Binding a strand and a helix on a GIY-YIG domain protein

A site where a β-strand lies beside helices poses two chemical problems at once. The strand's backbone needs precisely aligned hydrogen-bond partners, while the nonpolar side chains around it need a complementary surface to shield them from water. The target here, a GIY-YIG domain-containing protein from Alphaproteobacteria, presents such a site to an 89-residue minibinder. All structures and binding effects below are inferred by computation, not observed in experiments.

Target sequence: MSDALQKCDAPQDACFVYVLGCLHKGRTTTYVGWTNDVARRLARHNAGTGARSTRGRTWVLLHVETFATRNEAMSREWHLKRDRAFRKLLAQGVAALA

Starting binder sequence: SLYEKILEQKKRIFEKLGLPFSEDFPYKEIVEKMEEFLKEAKKFSIVFSPDGKTLYFIAGGLPFKKHDELVELAISLLSLIFKEIRKNQ

The two are predicted to dock like this:
């Protein structure tokens, strides 16, 4: 499924910063990451092969931003990881979907 | 239709950025595929920021495999819009 796109690492066209949400036992949790291929990365998180913090949960995409360079994406990721208010706002969207 | 909603958002983005707008952009096939998944969704939102770089995406009531497939299509759409913006700037 993740290979349905033209290329999973279609490479330098864009870099993405993304926020995932998970609903578990009535509580929401977010995860922030960056990647060249959001769909592939989300599938890996949901298959348990992404990051240690995402194992055992099922994630949906809440937010994605595009950047022309890796450096811009990495910088934005750093800021988003520290922006608890914004991530809490996004997490409210997960609860509304339930 | 979803195509009309996406086209209207693209129009607003291009107007805000001062770029020429064309309906010949190759979104139709991707959006039609997205609509097939959204027939099962109980709640849906797909909103682009005015600069076309950010996508806020929610689709509820789908099995997770279908959600993942819909995400692939939504990201392809975002990438195409972003590429067109970059080409015209």
């Amino acid at each position: 499924m993740s290979d349905a796109l033209q290329k999973c690492d279609a490479p330098q066209d864009a870099c993405f910063v993304y926020v995932l949400g998970c609903l578990h036992k009535g509580r929401t949790t977010t995860y922030v990451g960056w990647t060249n291929d959001v769909a592939r990365r989300l599938a890996r998180h949901n298959a348990g092969t992404g990051a240690r913090s995402t194992r055992g949960r099922t994630w949906v995409l809440l937010h994605v931003e595009t950047f022309a360079t890796r450096n811009e994406a990495m910088s934005r990721e750093w800021h988003l990881k520290r922006d608890r208010a914004f991530r809490k706002l996004l997490a409210q969207g997960v609860a509304a979907l339930a | 239709s979803l195509y009309e909603k996406i086209l209207e958002q693209k129009k607003r983005i291009f107007e805000k950025l001062g770029l020429p707008f064309s309906e010949d952009f190759p979104y139709k096939e991707i959006v039609e595929k997205m609509e097939e998944f959204l027939k099962e969704a109980k709640k849906f939102s797909i909103v682009f920021s005015p600069d076309g770089k950010t996508l806020y995406f929610i689709a509820g009531g789908l099995p997770f495999k279908k959600h993942d497939e819909l995400v692939e299509l939504a990201i392809s759409l975002l990438s195409l819009i972003f590429k067109e913006i970059r080409k015209n700037q």

In the starting model, binder Lys53, Leu55 and Phe57 make backbone hydrogen bonds with target Thr66, Val64 and Leu62, pairing the binder's second strand and the loop before it with the target's strand. The binder's third helix lies across both strand and helical residues of the target. Each mutant is compared with the parent sequence, meaning the best design so far.

The first mutant, S79L with R86N, is predicted to impair binding. In the parent's third helix, Ser79 only grazes target Phe16, and Arg86 makes marginal contact with target Asp13 and Ala68. The mutant cannot be placed reliably on the target, so its contacts are unknown. Losing a positive charge near Asp13 may matter, but the two effects cannot be separated. Neither replacement is kept.

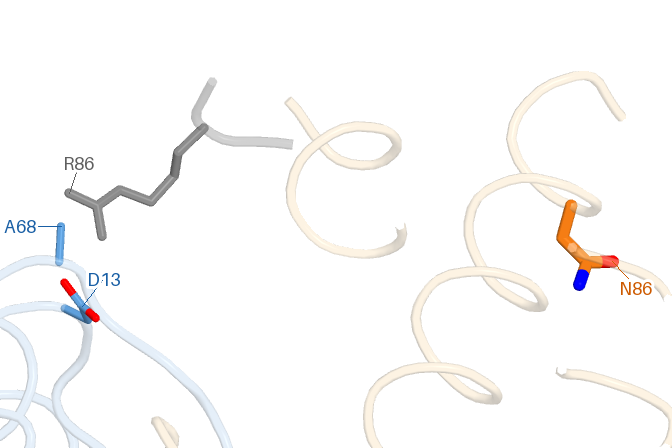
R86N is overlaid on the parent's pose near target Asp13 and Ala68, with the old side chain gray, the new one orange and target residues blue. These views use one predicted model apiece and draw its polar contacts as dashes; only those that persist from model to model count as bonds in the text.

Combining D68I and I75V is predicted to improve binding greatly. Both sit in the third helix. Binder Asp68 only skirts target Leu42, Ala43 and Asn46, whereas Ile68 settles against Ala39, Leu42 and Ala43, a nonpolar patch that plausibly suits a hydrocarbon better than a carboxylate. The smaller Val75 retains target Phe16 and Val38 but gives up Val64. Elsewhere, binder His67 gains a hydrogen bond to the backbone of target Leu61, while binder Lys53 loses one to target Thr66. The credit belongs to the pair, and this mutant becomes the parent sequence.

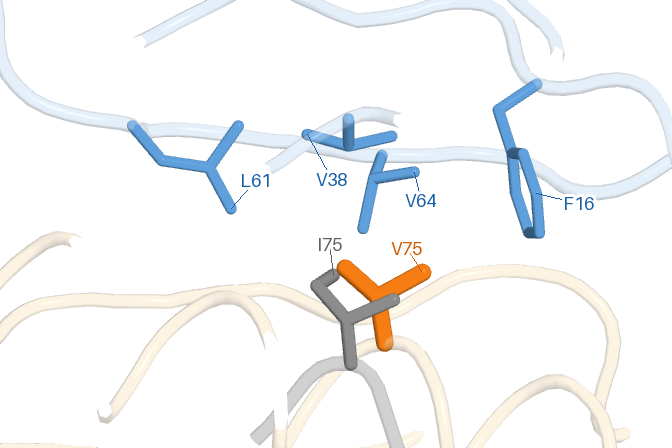
I75V is shown with target Phe16, Val38, Leu61 and Val64.

L55Q is predicted to impair binding severely. Binder Leu55, in the second strand, meets target Val64 through both backbone hydrogen bonding and nonpolar contact. With glutamine, no dependable bound arrangement emerges. Glutamine has the same backbone groups, so the pairing probably needs support from a well-fitting nonpolar side chain.

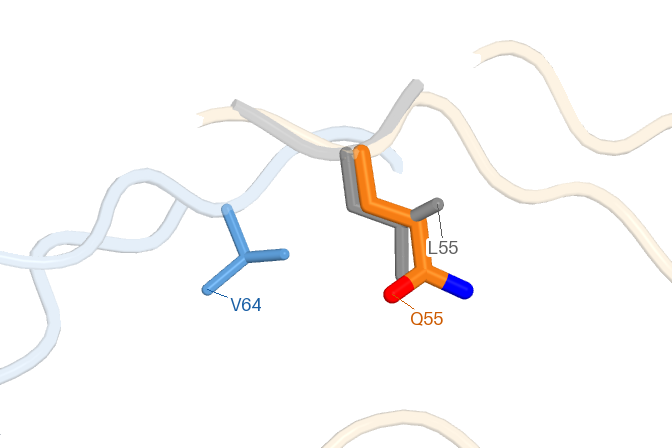
L55Q is shown beside target Val64.

A large loss of binding is predicted for A59G. Either residue at this second-strand position only brushes target Leu97. Binder Ser79 loses contact with target Pro11, but binder Lys83 gains a salt bridge to target Asp13, and the contacts do not explain the outcome. Glycine's flexibility may destabilize the strand.

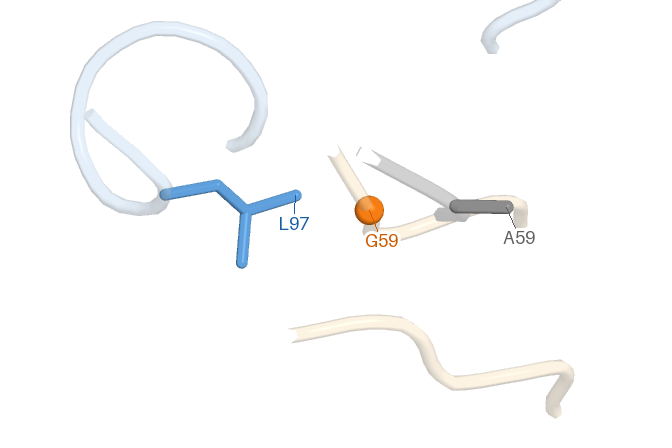
A59G is shown near target Leu97.

Together, E29D and F57Y are predicted to impair binding strongly. In the second helix, shortening Glu29 removes its contact with target Ala4. Binder Tyr57 preserves phenylalanine's contact with target Leu61 and its backbone pairing with Leu62, but binder His67 loses its hydrogen bond to target Leu61. The added hydroxyl may disturb this junction, although either replacement could be responsible.

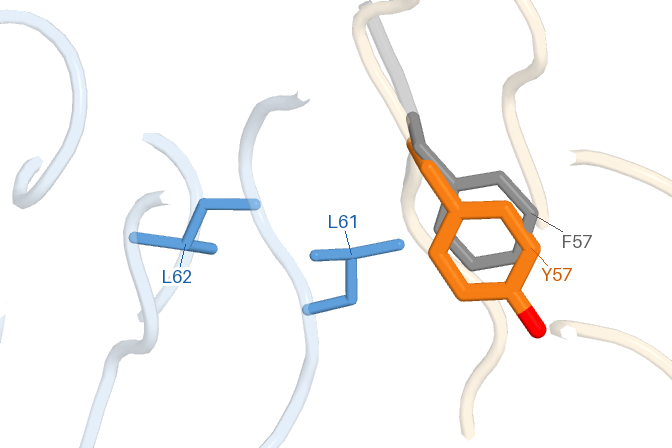
F57Y appears with target Leu61 and Leu62.

The mutant carrying K43L and A59G is predicted to impair binding sharply. In the first strand, Leu43 rests against target Ala96, which lysine scarcely reaches, while Gly59 remains at the fringe of target Leu97. Since A59G alone carries a large predicted penalty, the added nonpolar contact apparently fails to rescue it.

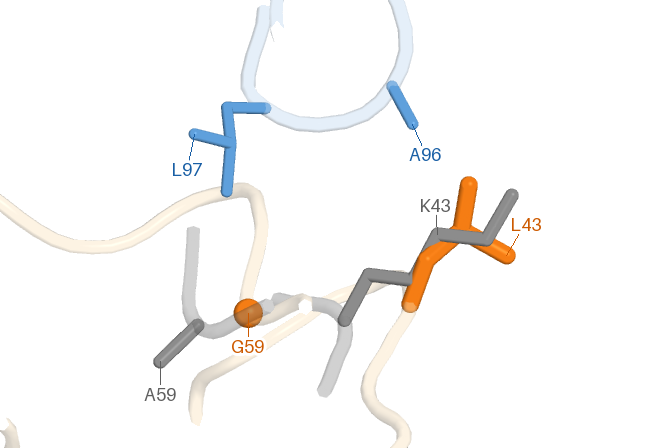
K43L and A59G appear with target Ala96 and Leu97.

I30W with V71W is predicted to impair binding greatly. Binder Ile30, in the second helix, has no persistent target contact, whereas Val71 in the third nestles among target Ala39, Leu42 and Leu61. The mutant has no reliable placement. Tryptophan could overcrowd the interface at position 71, disrupt the binder's own fold at position 30, or both.

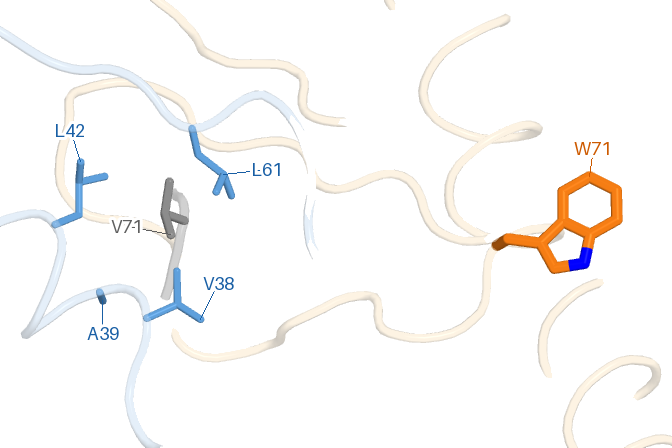
V71W is overlaid on the parent's pose among target Val38, Ala39, Leu42 and Leu61.

Pairing H67Q with I68V is predicted to impair binding. Binder Gln67 still touches target Val60 but lacks histidine's hydrogen bond to the Leu61 backbone. Binder Val68 keeps target Ala39 and Ala43 but, one carbon smaller than isoleucine, no longer reaches Leu42. Both losses may contribute.

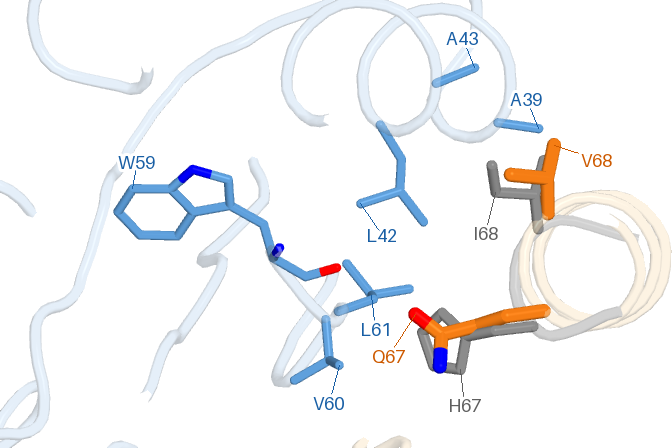
H67Q and I68V are shown with target Ala39, Leu42, Ala43, Val60 and Leu61.

For V75F, the prediction is severely impaired binding. Binder Val75 fits against target Phe16 and Val38, and with phenylalanine the model finds no convincing complex. Both side chains are hydrophobic, so size and shape are the likely problem: the ring may hold the helix away from the target.

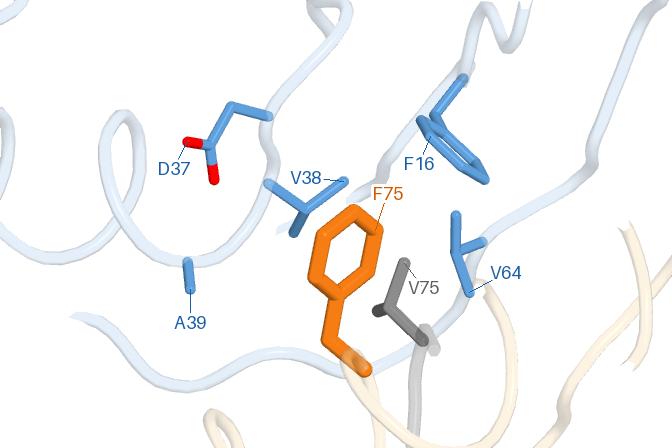
V75F is shown among target Phe16, Val38, Ala39 and Val64.

H67F is predicted to impair binding strongly. The new ring keeps contact with target Val60 and adds Leu42, but it cannot form histidine's hydrogen bond to the Leu61 backbone. Binder Phe57 also loses its backbone pairing with target Leu62. Extra nonpolar contact seems a poor trade for hydrogen bonds to this strand.

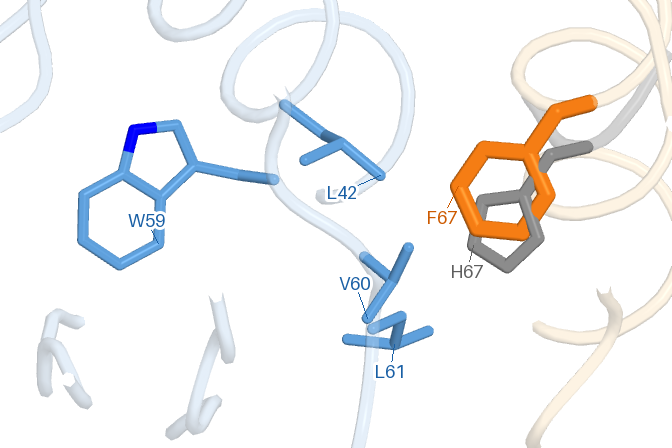
H67F appears with target Leu42, Trp59, Val60 and Leu61.

Introducing G60V and H67M is predicted to impair binding by a wide margin. Val60 in the binder's second strand, like glycine before it, only skims target Leu97. Binder Met67 holds neither the contact with target Val60 nor the hydrogen bond to Leu61. This agrees with the other replacements of His67, though G60V may share the blame.

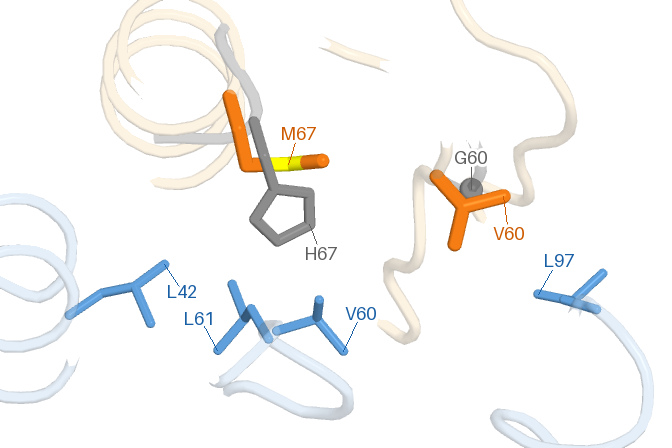
G60V and H67M appear with target Leu42, Val60, Leu61 and Leu97.

E72W with V75M brings a large predicted impairment of binding. In the parent's third helix, Glu72 lies against target Ala39, and Val75 against target Phe16 and Val38. Enlarging both leaves the binder's position on the target uncertain. Crowding is a reasonable inference, as with V75F, but it cannot be assigned to either replacement alone.

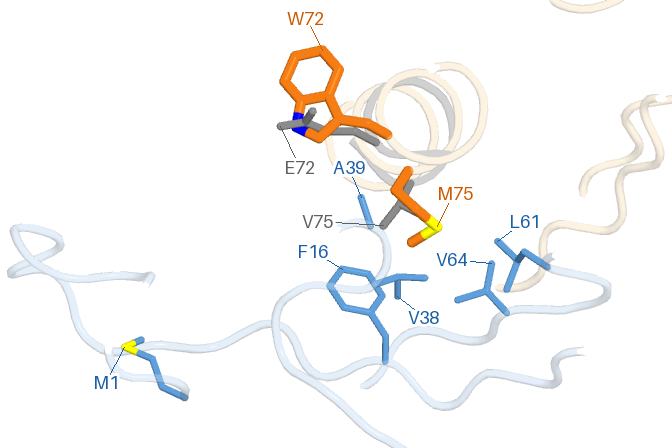
E72W and V75M are shown with target Phe16, Val38, Ala39 and Val64.

The combination of F57K and K83S is predicted to impair binding severely. Binder Lys57 makes only glancing contact with target Leu61 and Leu62, losing both the ring's close fit and the backbone pairing. Position 83, in the third helix, has no lasting target contact before or after, so position 57 is the likelier cause.

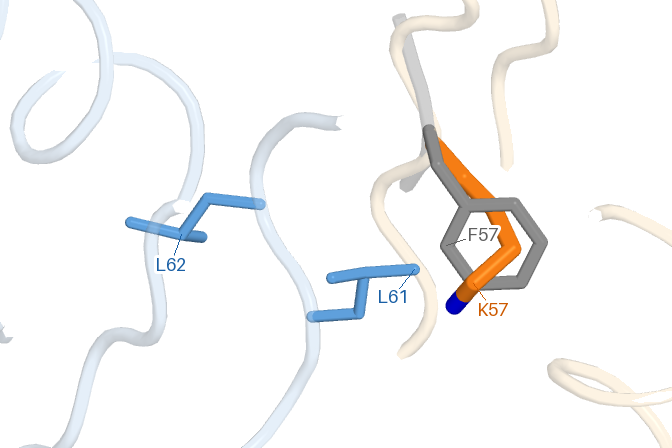
F57K is shown beside target Leu61 and Leu62.

L55Y is predicted to impair binding greatly. The parent's Leu55 pairs with and leans against target Val64, whereas the mutant yields no trustworthy docked structure. Taken with L55Q, this suggests that the position needs leucine's aliphatic shape and accepts neither a polar amide nor a bulky phenol.

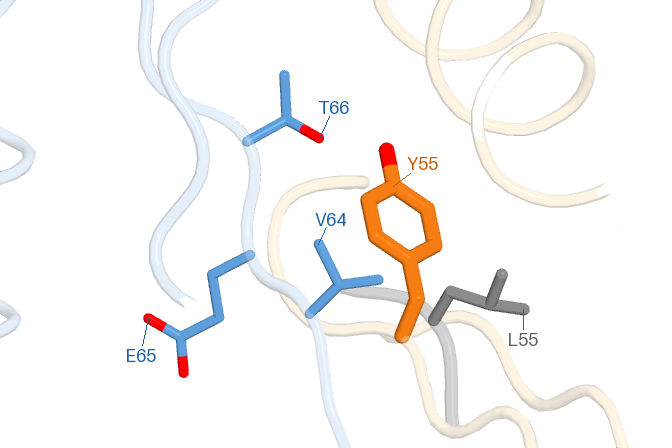
L55Y is shown with target Val64, Glu65 and Thr66.

With E29A and F57D, predicted binding is sharply impaired. Binder Ala29 lacks glutamate's contact with target Ala4, and Asp57 keeps neither the contact with target Leu61 nor the pairing with Leu62. Aspartate is costly to bury and a poor strand former, which may explain the loss, although the effect of E29A is not separated.

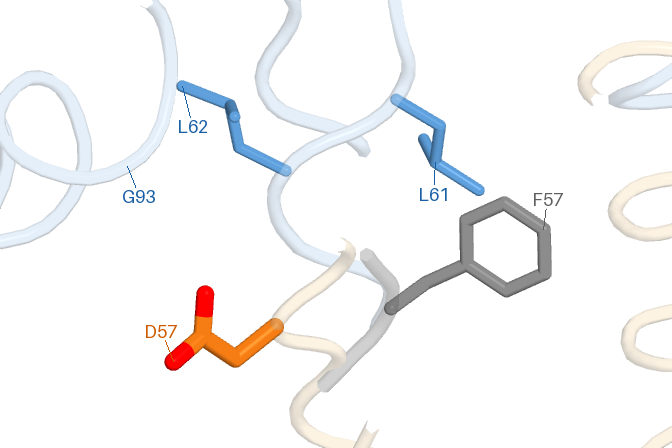
F57D appears with target Leu61, Leu62 and Gly93.

T54S is predicted to improve binding. Serine, like threonine, touches target Glu65 from the second strand, so the local contact does not explain the gain. Nearby, binder Tyr56 shifts from target His63 to Leu90, and binder Ile58 gains target Gly93, while farther away binder Ser79 loses target Pro11. Removing a methyl group may let the strand settle toward the target helix bearing Leu90 and Gly93. T54S joins the parent sequence.

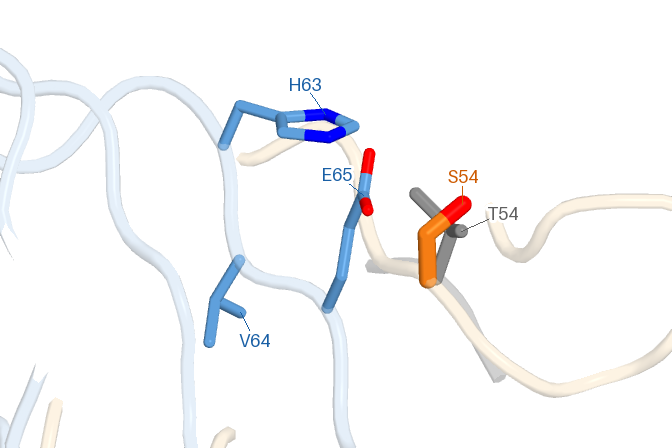
T54S is shown with target His63, Val64 and Glu65.

G60L with S79L is predicted to leave binding essentially unchanged. Binder Leu60 reaches target Leu23, and Leu79 meets target Ala14 and Phe16, where glycine and serine make only faint contacts with the target. Binder Ile58, however, loses target Gly93, so gains and losses may cancel. Leu79 appears tolerable in this setting, but neither replacement is kept.

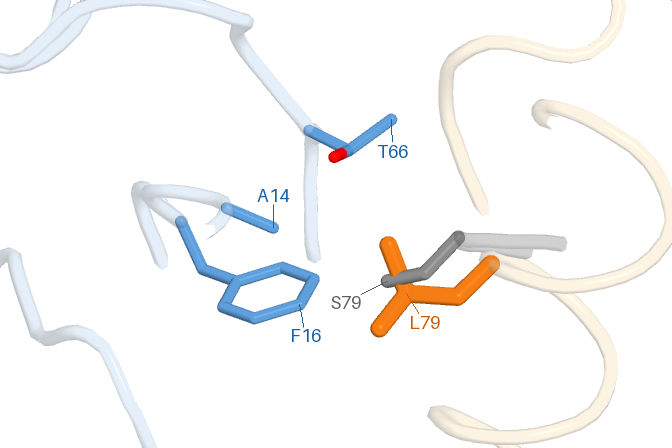
S79L appears with target Ala14, Phe16 and Thr66.

Together, F64S and L78I are predicted to improve binding. In the parent's third helix, Phe64 rests against target Ala43 and Asn46, while Ser64 instead forms a hydrogen bond to Asn46. A small hydroxyl may suit that amide better than an aromatic ring does. Binder Ile78 keeps leucine's contact with target Thr66 but releases Val64. Binder Lys53 regains a hydrogen bond to target Thr66, binder Phe82 picks up target Phe67, and binder Ser54 leaves target Glu65. Both replacements are kept, with their separate contributions unknown.

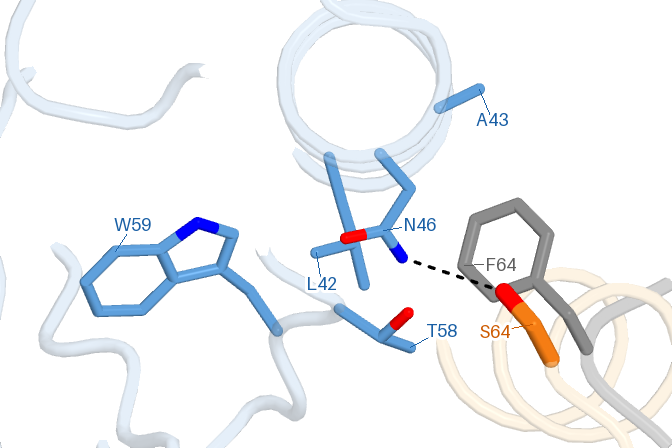
F64S is shown with target Leu42, Ala43, Asn46 and Thr58.

The best design overall carries T54S, F64S, D68I, I75V and L78I. It is predicted to bind far better than the starting binder, and its interface is modelled with confidence.

Final binder sequence: SLYEKILEQKKRIFEKLGLPFSEDFPYKEIVEKMEEFLKEAKKFSIVFSPDGKSLYFIAGGLPSKKHIELVELAVSLISLIFKEIRKNQ

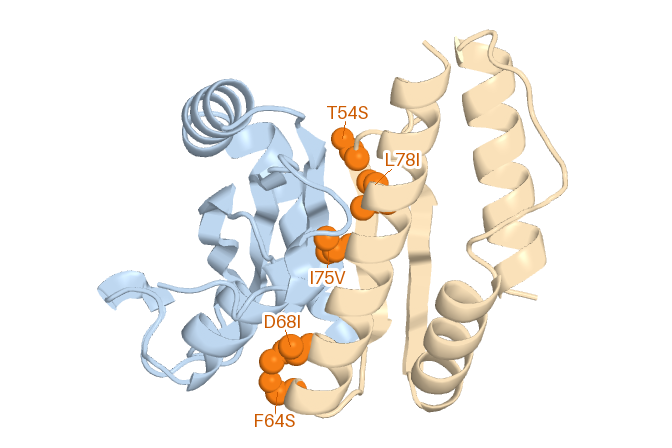
The whole final complex is shown with the target pale blue, the binder pale orange and the side chains that differ from the start as orange spheres.

The predictions favor a binder that pairs its backbone with target Leu62, Val64 and Thr66 and supports that pairing with leucine at binder position 55 and phenylalanine at 57. Along the same strand, they prefer serine to threonine at 54 and alanine to glycine at 59. On the binder's third helix, they favor His67 for its hydrogen bond to the target Leu61 backbone, isoleucine at 68 against target Ala39, Leu42 and Ala43, and compact valines at 71 and 75. Serine at binder position 64, facing target Asn46, is favored together with isoleucine at 78, facing target Thr66.

The same predictions argue against bulky side chains at binder positions 71 and 75, polar or charged ones at 55 and 57, and replacements that give up the His67 hydrogen bond, although the evidence at 57 and 71 comes only from double mutants. Added hydrophobic surface is expected to help only where it fits the available space and leaves the strand pairing intact.